The target was a putative zinc peptidase from Clostridium. Its binding site spread over several strands and neighbouring loops, mixing nonpolar and aromatic side chains with an acidic stretch.

Target sequence: MQSKIYMNIKNLANQLVKKYGLRDPLEIVLAKGIILLEEDLGEVYGYCHTYKRQSFIHLNKNCSLKTKRLVCAHELGYLLIHPKEEIHVVTNSSLEPKDDFERYAKIFAAHLLISDERVKEYEGKSAEDMAKYLNLPLNLVLIKLNS

Starting minibinder, 94 residues: MAEELKQKIIDLLKKEFPDAEVKGSVVTLPNGILIIVAIDEELGELAFLNVFNKGKGKQIDKEEVNKLIEKAEEKGDIEEVKKALEEVLKEVQQ

Modelled complex:
Amino acid sequence: MQSKIYMNIKNLANQLVKKYGLRDPLEIVLAKGIILLEEDLGEVYGYCHTYKRQSFIHLNKNCSLKTKRLVCAHELGYLLIHPKEEIHVVTNSSLEPKDDFERYAKIFAAHLLISDERVKEYEGKSAEDMAKYLNLPLNLVLIKLNS
Amino acid sequence: MAEELKQKIIDLLKKEFPDAEVKGSVVTLPNGILIIVAIDEELGELAFLNVFNKGKGKQIDKEEVNKLIEKAEEKGDIEEVKKALEEVLKEVQQ
């Protein structure tokens, strides 16, 4: 059951890449008609919410482009997997997922941001080296490698 | 115009919760609850109050936000606004 769910999440990410010909979450959300906003969110990295049938992703304008892409991929995953949630907020990293949907969103982001081809390019290197070269968090790389 | 509405809402929240910390669009209560002011100029300056606590979130949409602003302005006090916000805050704490 759990491995089937993880496979479905991987397939969801891959289907988006195939459908739009894009892997950049910032470009994908715009192509999907999700309203993408950047604003000062203080210590919050980003959040998403839905009003009627319109989805919104807000990113903290003070974050680096790297962080914006990571947060956007995460929030996109949350919206696709848990479409009825009113809001979801990403703050300074949680040590444990609050529920299964937070974990599923991280799995989605890992597969969206890291292609299988990129994993092959770093064959024989440690996960730490891959994370450094990809400029991504180690835990995200580990999620990709263990799926 | 969007900045003016955002600031008006933030000012109301600061009056309601004088111990809150404000950074950008985020009002953080002492107990850790986040109240995030969202304005979408593309949809005609829709205003939302997005209340979030430890994974529980509730949205107060444009129409409710406008009612809160009007009550605060008409009465010169914020007691009814405080009661409405407290009910939402209780919901996200459970």

Every structure, gain, loss and tie described here was computed rather than measured. Each mutant was built on and compared with the working design, the best so far, and its swaps were kept only where stated.

## Mutant 1: I36E

Binder Ile36, in strand 3, lay against target Tyr47. Incorporating I36E was predicted to reduce affinity sharply. No reliable binding arrangement emerged, probably because a charge is costly to bury against an aromatic ring.

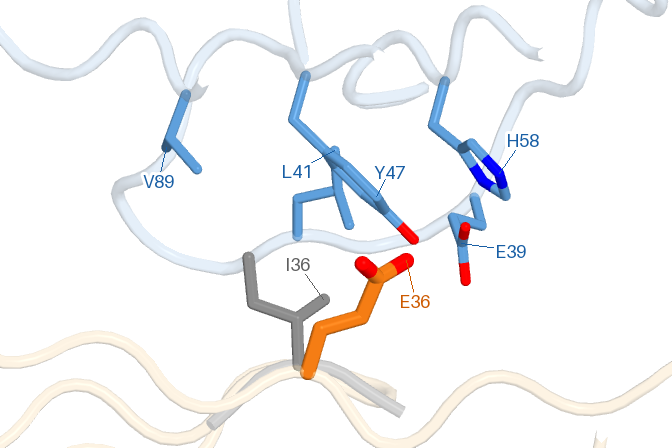
I36E overlaid on the earlier design's pose, with the old side chain gray, the new one orange, and target residues including Tyr47 and Val89 blue. In every panel, a dashed line is a polar contact in that particular model; a bond that most other predictions lack is treated as absent in the text.

## Mutant 2: F52Y

Binder Phe52, in strand 4, touched target Ile87 and Val89. The prediction for F52Y was stronger binding, and the swap was kept. Tyrosine preserved both contacts and added target His88, suggesting that the hydroxyl usefully extended the ring.

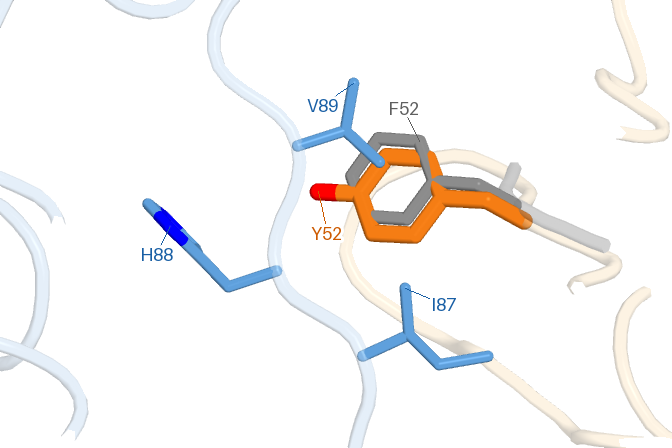
F52Y beside target Ile87, His88 and Val89.

## Mutant 3: I39V/K62N

Binder Ile39, in strand 3, grazed target Leu37, while Lys62 in binder helix 2 rested on target Tyr51. After I39V/K62N, the binder was expected to hold more tightly, and both swaps were kept. Val39 made no lasting contact and Asn62 stayed on Tyr51. Binder Leu43 reached target Gln54, and binder Glu63 hydrogen-bonded to Tyr51, so the pair may have helped indirectly.

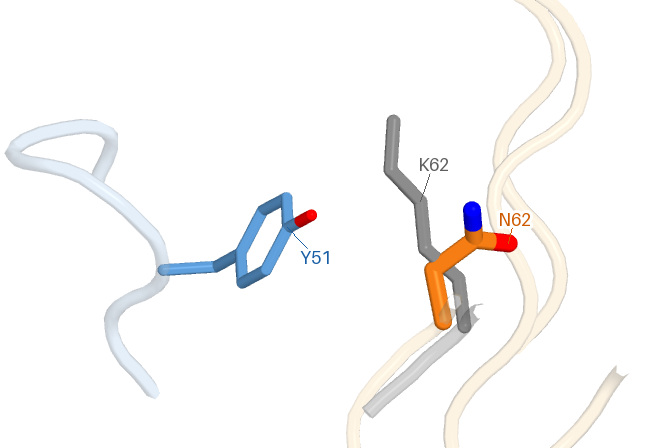
K62N beside target Tyr51.

## Mutant 4: L34I/V37I

In binder strand 3, Leu34 brushed target Val44 and Val89, and Val37 brushed target Glu39 and Tyr47. Introducing L34I/V37I decreased predicted affinity. Both isoleucines remained peripheral, but binder Glu42 lost target Ile35 and binder Tyr52 lost target His88, perhaps through a shift in the sheet.

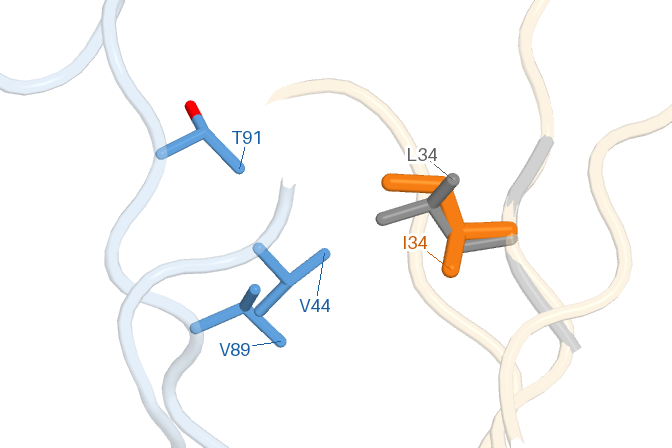
L34I near target Val44, Val89 and Thr91.

## Mutant 5: D40I/Y52L

Binder Asp40, in strand 3, met target Phe56, and binder Tyr52 touched target His88 and Val89. Incorporating D40I/Y52L was predicted to boost affinity, and both swaps entered the working design. Ile40 contacted target Leu37, Phe56 and His58, while Leu52 touched target Ile87 and Val89. Binder Leu43 also reached Phe56, and binder Gln59 hydrogen-bonded to the backbone of target Thr50. Isoleucine plausibly suited its largely nonpolar surroundings better than aspartate, although neither swap was tested alone.

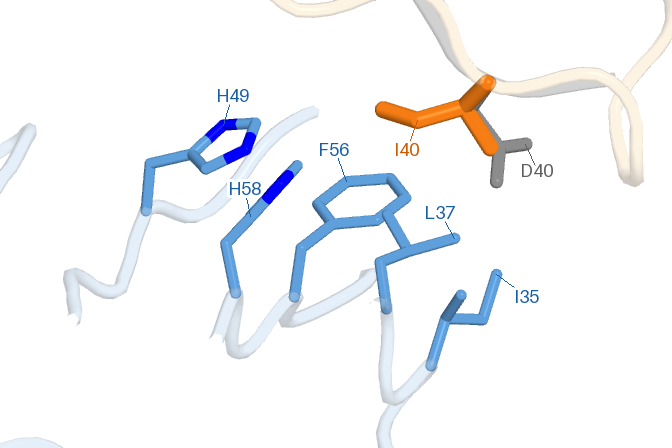
D40I among target Leu37, Phe56 and His58.

## Mutant 6: L46M

Binder Leu46, in strand 4, leaned on target Tyr51. The prediction for L46M was essentially unchanged binding. Methionine made the same contact, apparently serving as an equivalent nonpolar partner.

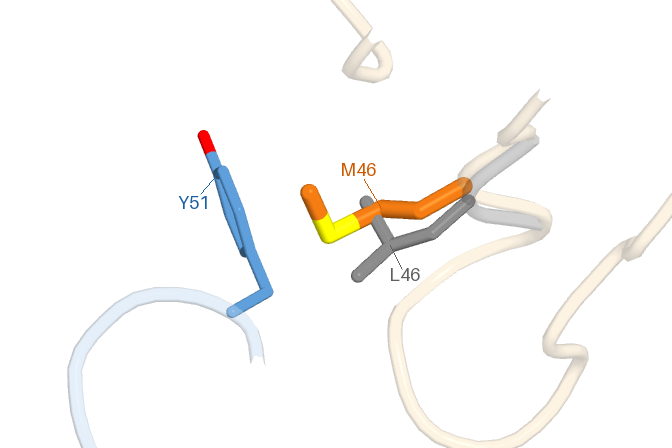
L46M beside target Tyr51.

## Mutant 7: G24H/V26F

Gly24, in a binder loop, skimmed target Asp40, and Val26 in binder strand 2 sat against target Leu41 and Val44. After G24H/V26F, the binder was expected to hold far more loosely. The complex could not be placed with confidence. Phenylalanine may have been too bulky, or the loop may have needed glycine's backbone freedom.

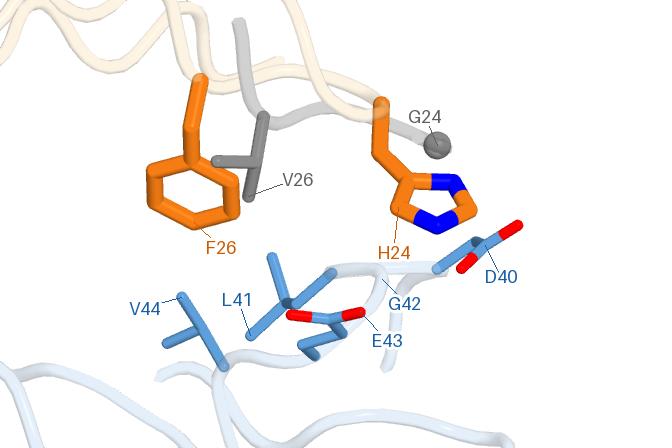
G24H/V26F near target Asp40, Leu41 and Val44.

## Mutant 8: L52Q/K58L

Binder Leu52 touched target Ile87 and Val89, while Lys58 in binder strand 5 scarcely reached target Glu86 and Ile87. Introducing L52Q/K58L left predicted affinity about the same. Gln52 retained only Val89, Leu58 stayed marginal, and binder Ile40 lost target Leu37. These losses were apparently inexpensive or offset.

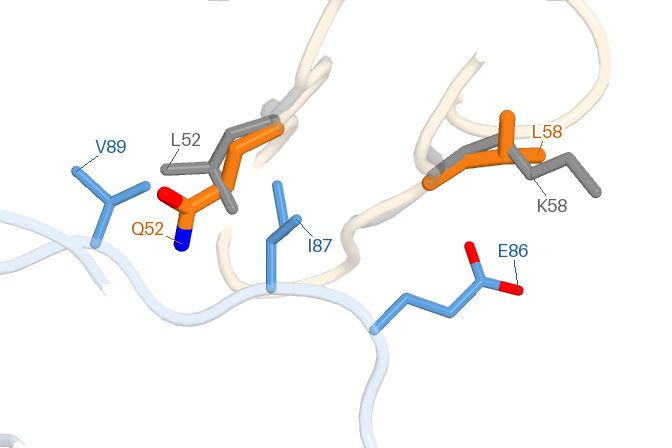
L52Q/K58L near target Glu86, Ile87 and Val89.

## Mutant 9: S25N/F48L

Ser25, in a binder loop, hydrogen-bonded to target Glu39 and, backbone to backbone, to target Asp40. Phe48 in binder strand 4 covered target His49 and Tyr51. Incorporating S25N/F48L was not predicted to alter affinity appreciably. Asn25 preserved both bonds and Leu48 kept Tyr51, which may have sufficed despite the loss of His49 and some contacts elsewhere.

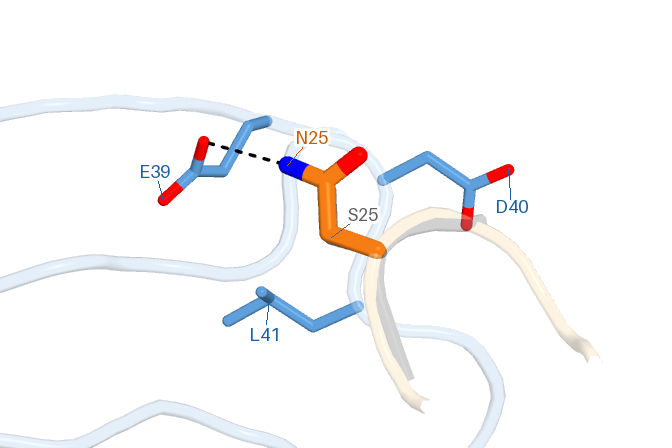
S25N beside target Glu39, Asp40 and Leu41.

## Mutant 10: G24P/N62L

Binder Gly24 and Asn62 made only glancing contact with target Asp40 and Tyr51, respectively. The prediction for G24P/N62L was much weaker binding. Pro24 had no stable contact, and Leu62 still grazed Tyr51. Binder Lys6 lost its salt bridge to target Glu39, binder Ser25 its backbone bond to target Asp40, and binder Leu43 its contact with target Phe56. Proline may have distorted the loop, though N62L could also have contributed.

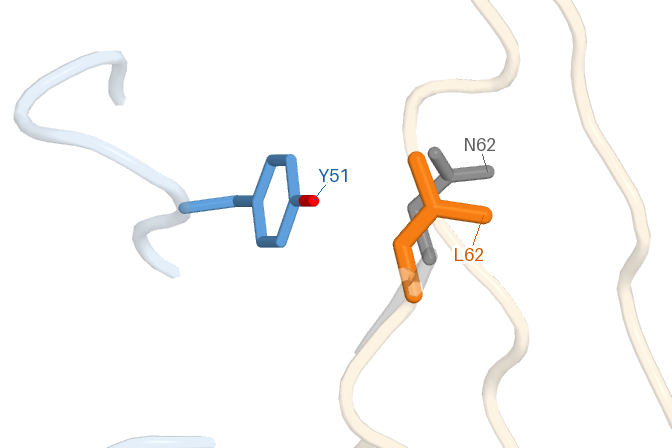
N62L near target Tyr51.

## Mutant 11: E42R/L52Y

Glu42, in a binder loop, brushed target Ile35, and binder Leu52 touched target Ile87 and Val89. After E42R/L52Y, the binder was expected to hold more tightly, and both swaps were kept. Arg42 settled against Ile35, Tyr52 touched Val89, and binder Gln59 gained Ile87. Arginine's long aliphatic stem, the restored tyrosine, or both could explain the gain.

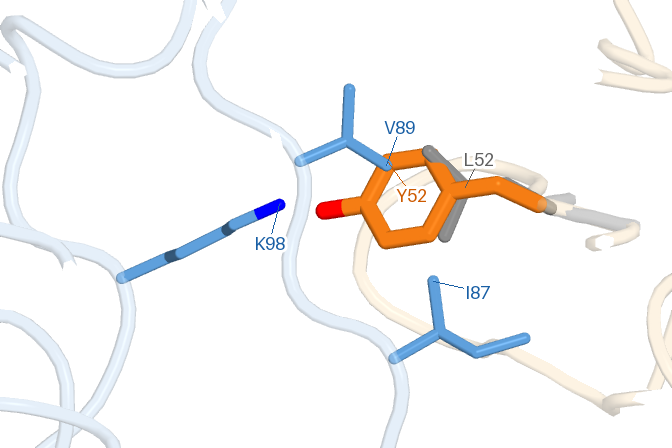
L52Y near target Ile87, Val89 and Lys98.

## Mutant 12: L46M

Binder Leu46 still rested on target Tyr51 in the updated working design. Introducing L46M left predicted affinity essentially unchanged. Methionine again kept Tyr51, suggesting that either side chain served, even as contacts shifted elsewhere.

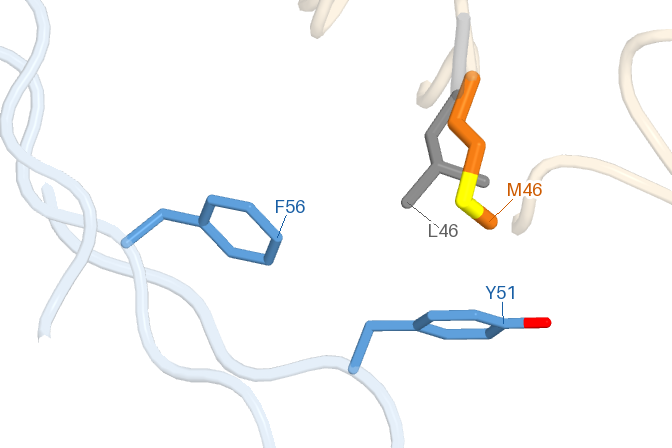
L46M near target Tyr51 and Phe56.

## Mutant 13: F48I/K58L

Binder Phe48 lay on target His49 and Tyr51, and binder Lys58 skimmed target Ile87. Incorporating F48I/K58L was predicted to make little difference to affinity. Ile48 kept only Tyr51, Leu58 remained peripheral, and binder Ile40 and Leu43 shed some contacts. Binder Asn50 picked up His49, possibly compensating.

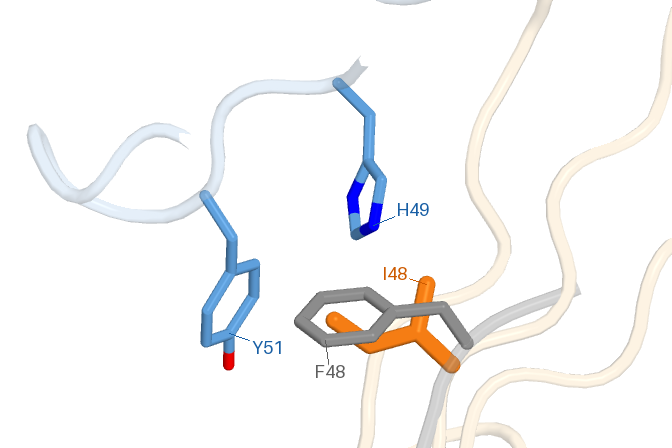
F48I beside target His49 and Tyr51.

## Mutant 14: A38R/Y52F

Binder Ala38, in strand 3, scarcely reached target Tyr47 and His58, while binder Tyr52 touched target Val89. The prediction for A38R/Y52F was greatly reduced binding. Arg38 met His58 and formed a salt bridge with target Glu39, and Phe52 touched target Ile87 and Val89. However, binder Lys6, Ile40 and Asn50 lost target Glu39, His58 and Tyr47, respectively. Arginine probably displaced existing partners, and removing the tyrosine hydroxyl may have added to the cost.

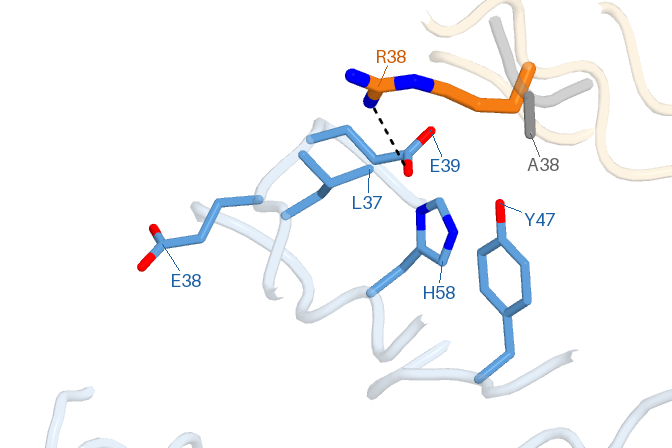
A38R among target Glu39, Tyr47 and His58.

## Mutant 15: V26R/N50L

Binder Val26 contacted target Leu41 and Val44, and Asn50 in binder strand 4 contacted target Tyr47 and Ile87. After V26R/N50L, the binder was expected to hold more loosely. Those contacts all survived, Arg26 added a salt bridge to target Glu43, and Leu50 added target His49. The contacts therefore did not explain the decline.

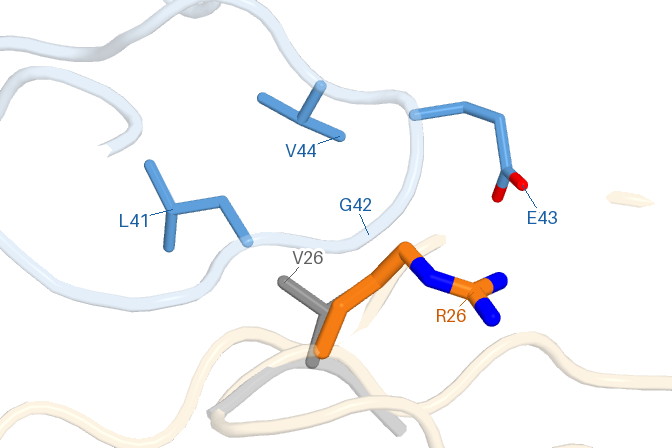
V26R beside target Leu41, Glu43 and Val44.

## Mutant 16: V26E/G55W

Binder Val26 sat on target Leu41 and Val44, whereas Gly55, in a binder loop, had no lasting target contact. Introducing V26E/G55W decreased predicted affinity steeply. No dependable complex was obtained. Glutamate may have been repelled by target Glu43, although tryptophan could also have disturbed the binder loop.

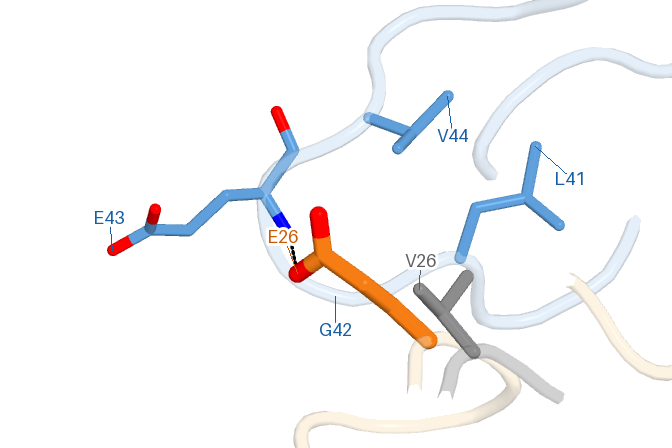
V26E near target Leu41, Glu43 and Val44.

## Mutant 17: I36Y/E63D

Binder Ile36 touched target Tyr47 and Val89. Glu63, in binder helix 2, hydrogen-bonded to target Tyr51 and formed a salt bridge with target Lys52. Incorporating I36Y/E63D was predicted to reduce affinity severely. Both positions kept their partners and Tyr36 added target Val44, but binder Val26, Ile40 and Leu43 lost target Val44, His58 and Phe56, respectively. Crowding by the larger ring seemed likely, though the swaps were not separated.

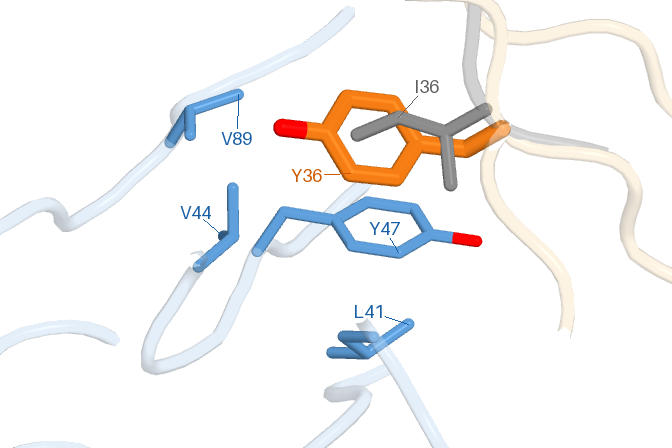
I36Y among target Val44, Tyr47 and Val89.

## Mutant 18: Y52F/Q59L

Binder Tyr52 touched target Val89. Gln59, in binder strand 5, hydrogen-bonded to target His49 and the Thr50 backbone, and lay against target Ile87. The prediction for Y52F/Q59L was far weaker binding. The nonpolar contacts of both positions persisted, but leucine could form neither hydrogen bond, and binder Lys23 lost target Gly42. The missing bonds probably mattered, as might the missing hydroxyl.

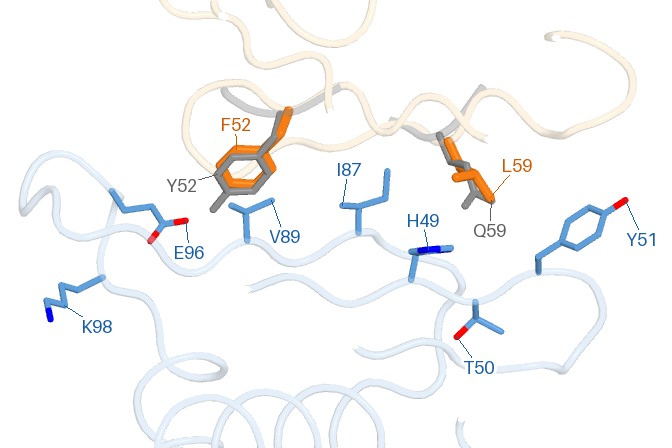
Y52F/Q59L near target His49, Thr50, Ile87 and Val89.

## What the predictions favored

The best design was mutant 11, which carried I39V/D40I/E42R/F52Y/K62N relative to the start and was predicted to bind far better, with a confidently modelled interface.

Final sequence: MAEELKQKIIDLLKKEFPDAEVKGSVVTLPNGILIIVAVIERLGELAFLNVYNKGKGKQIDNEEVNKLIEKAEEKGDIEEVKKALEEVLKEVQQ

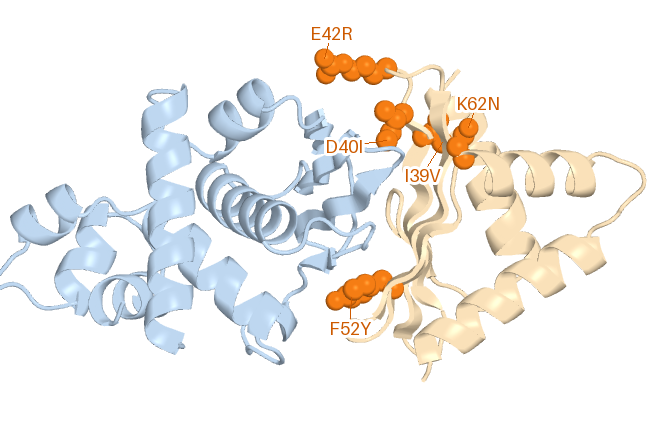
The final complex, with the target pale blue, the binder pale orange, and side chains differing from the start as orange spheres.

The predictions favored compact nonpolar side chains at the heart of the interface: binder Val26 on target Leu41 and Val44, binder Ile36 on target Tyr47 and Val89, and binder Ile40 on target Leu37, Phe56 and His58. Binder Arg42 and Leu43 extended this surface over target Ile35. Tyrosine was preferred to phenylalanine at binder position 52, while positions 46 and 48 accepted other nonpolar residues against target Tyr51.

Around these, the favored design kept polar partners: binder Lys6 and Ser25 for target Glu39, binder Lys23 for target Glu43, binder Gln59 for target His49 and Thr50, and binder Glu63 for target Tyr51 and Lys52.

On the binder, the clearest thing to avoid was a negative charge at position 36. Paired swaps also argued, less conclusively, against bulk at 36 or 38, bulk or charge at 26, replacing Gly24, and removing the amide of Gln59. Neither mutant that gained a salt bridge through a new arginine was predicted to bind better, suggesting that fit mattered more than an extra charge pair.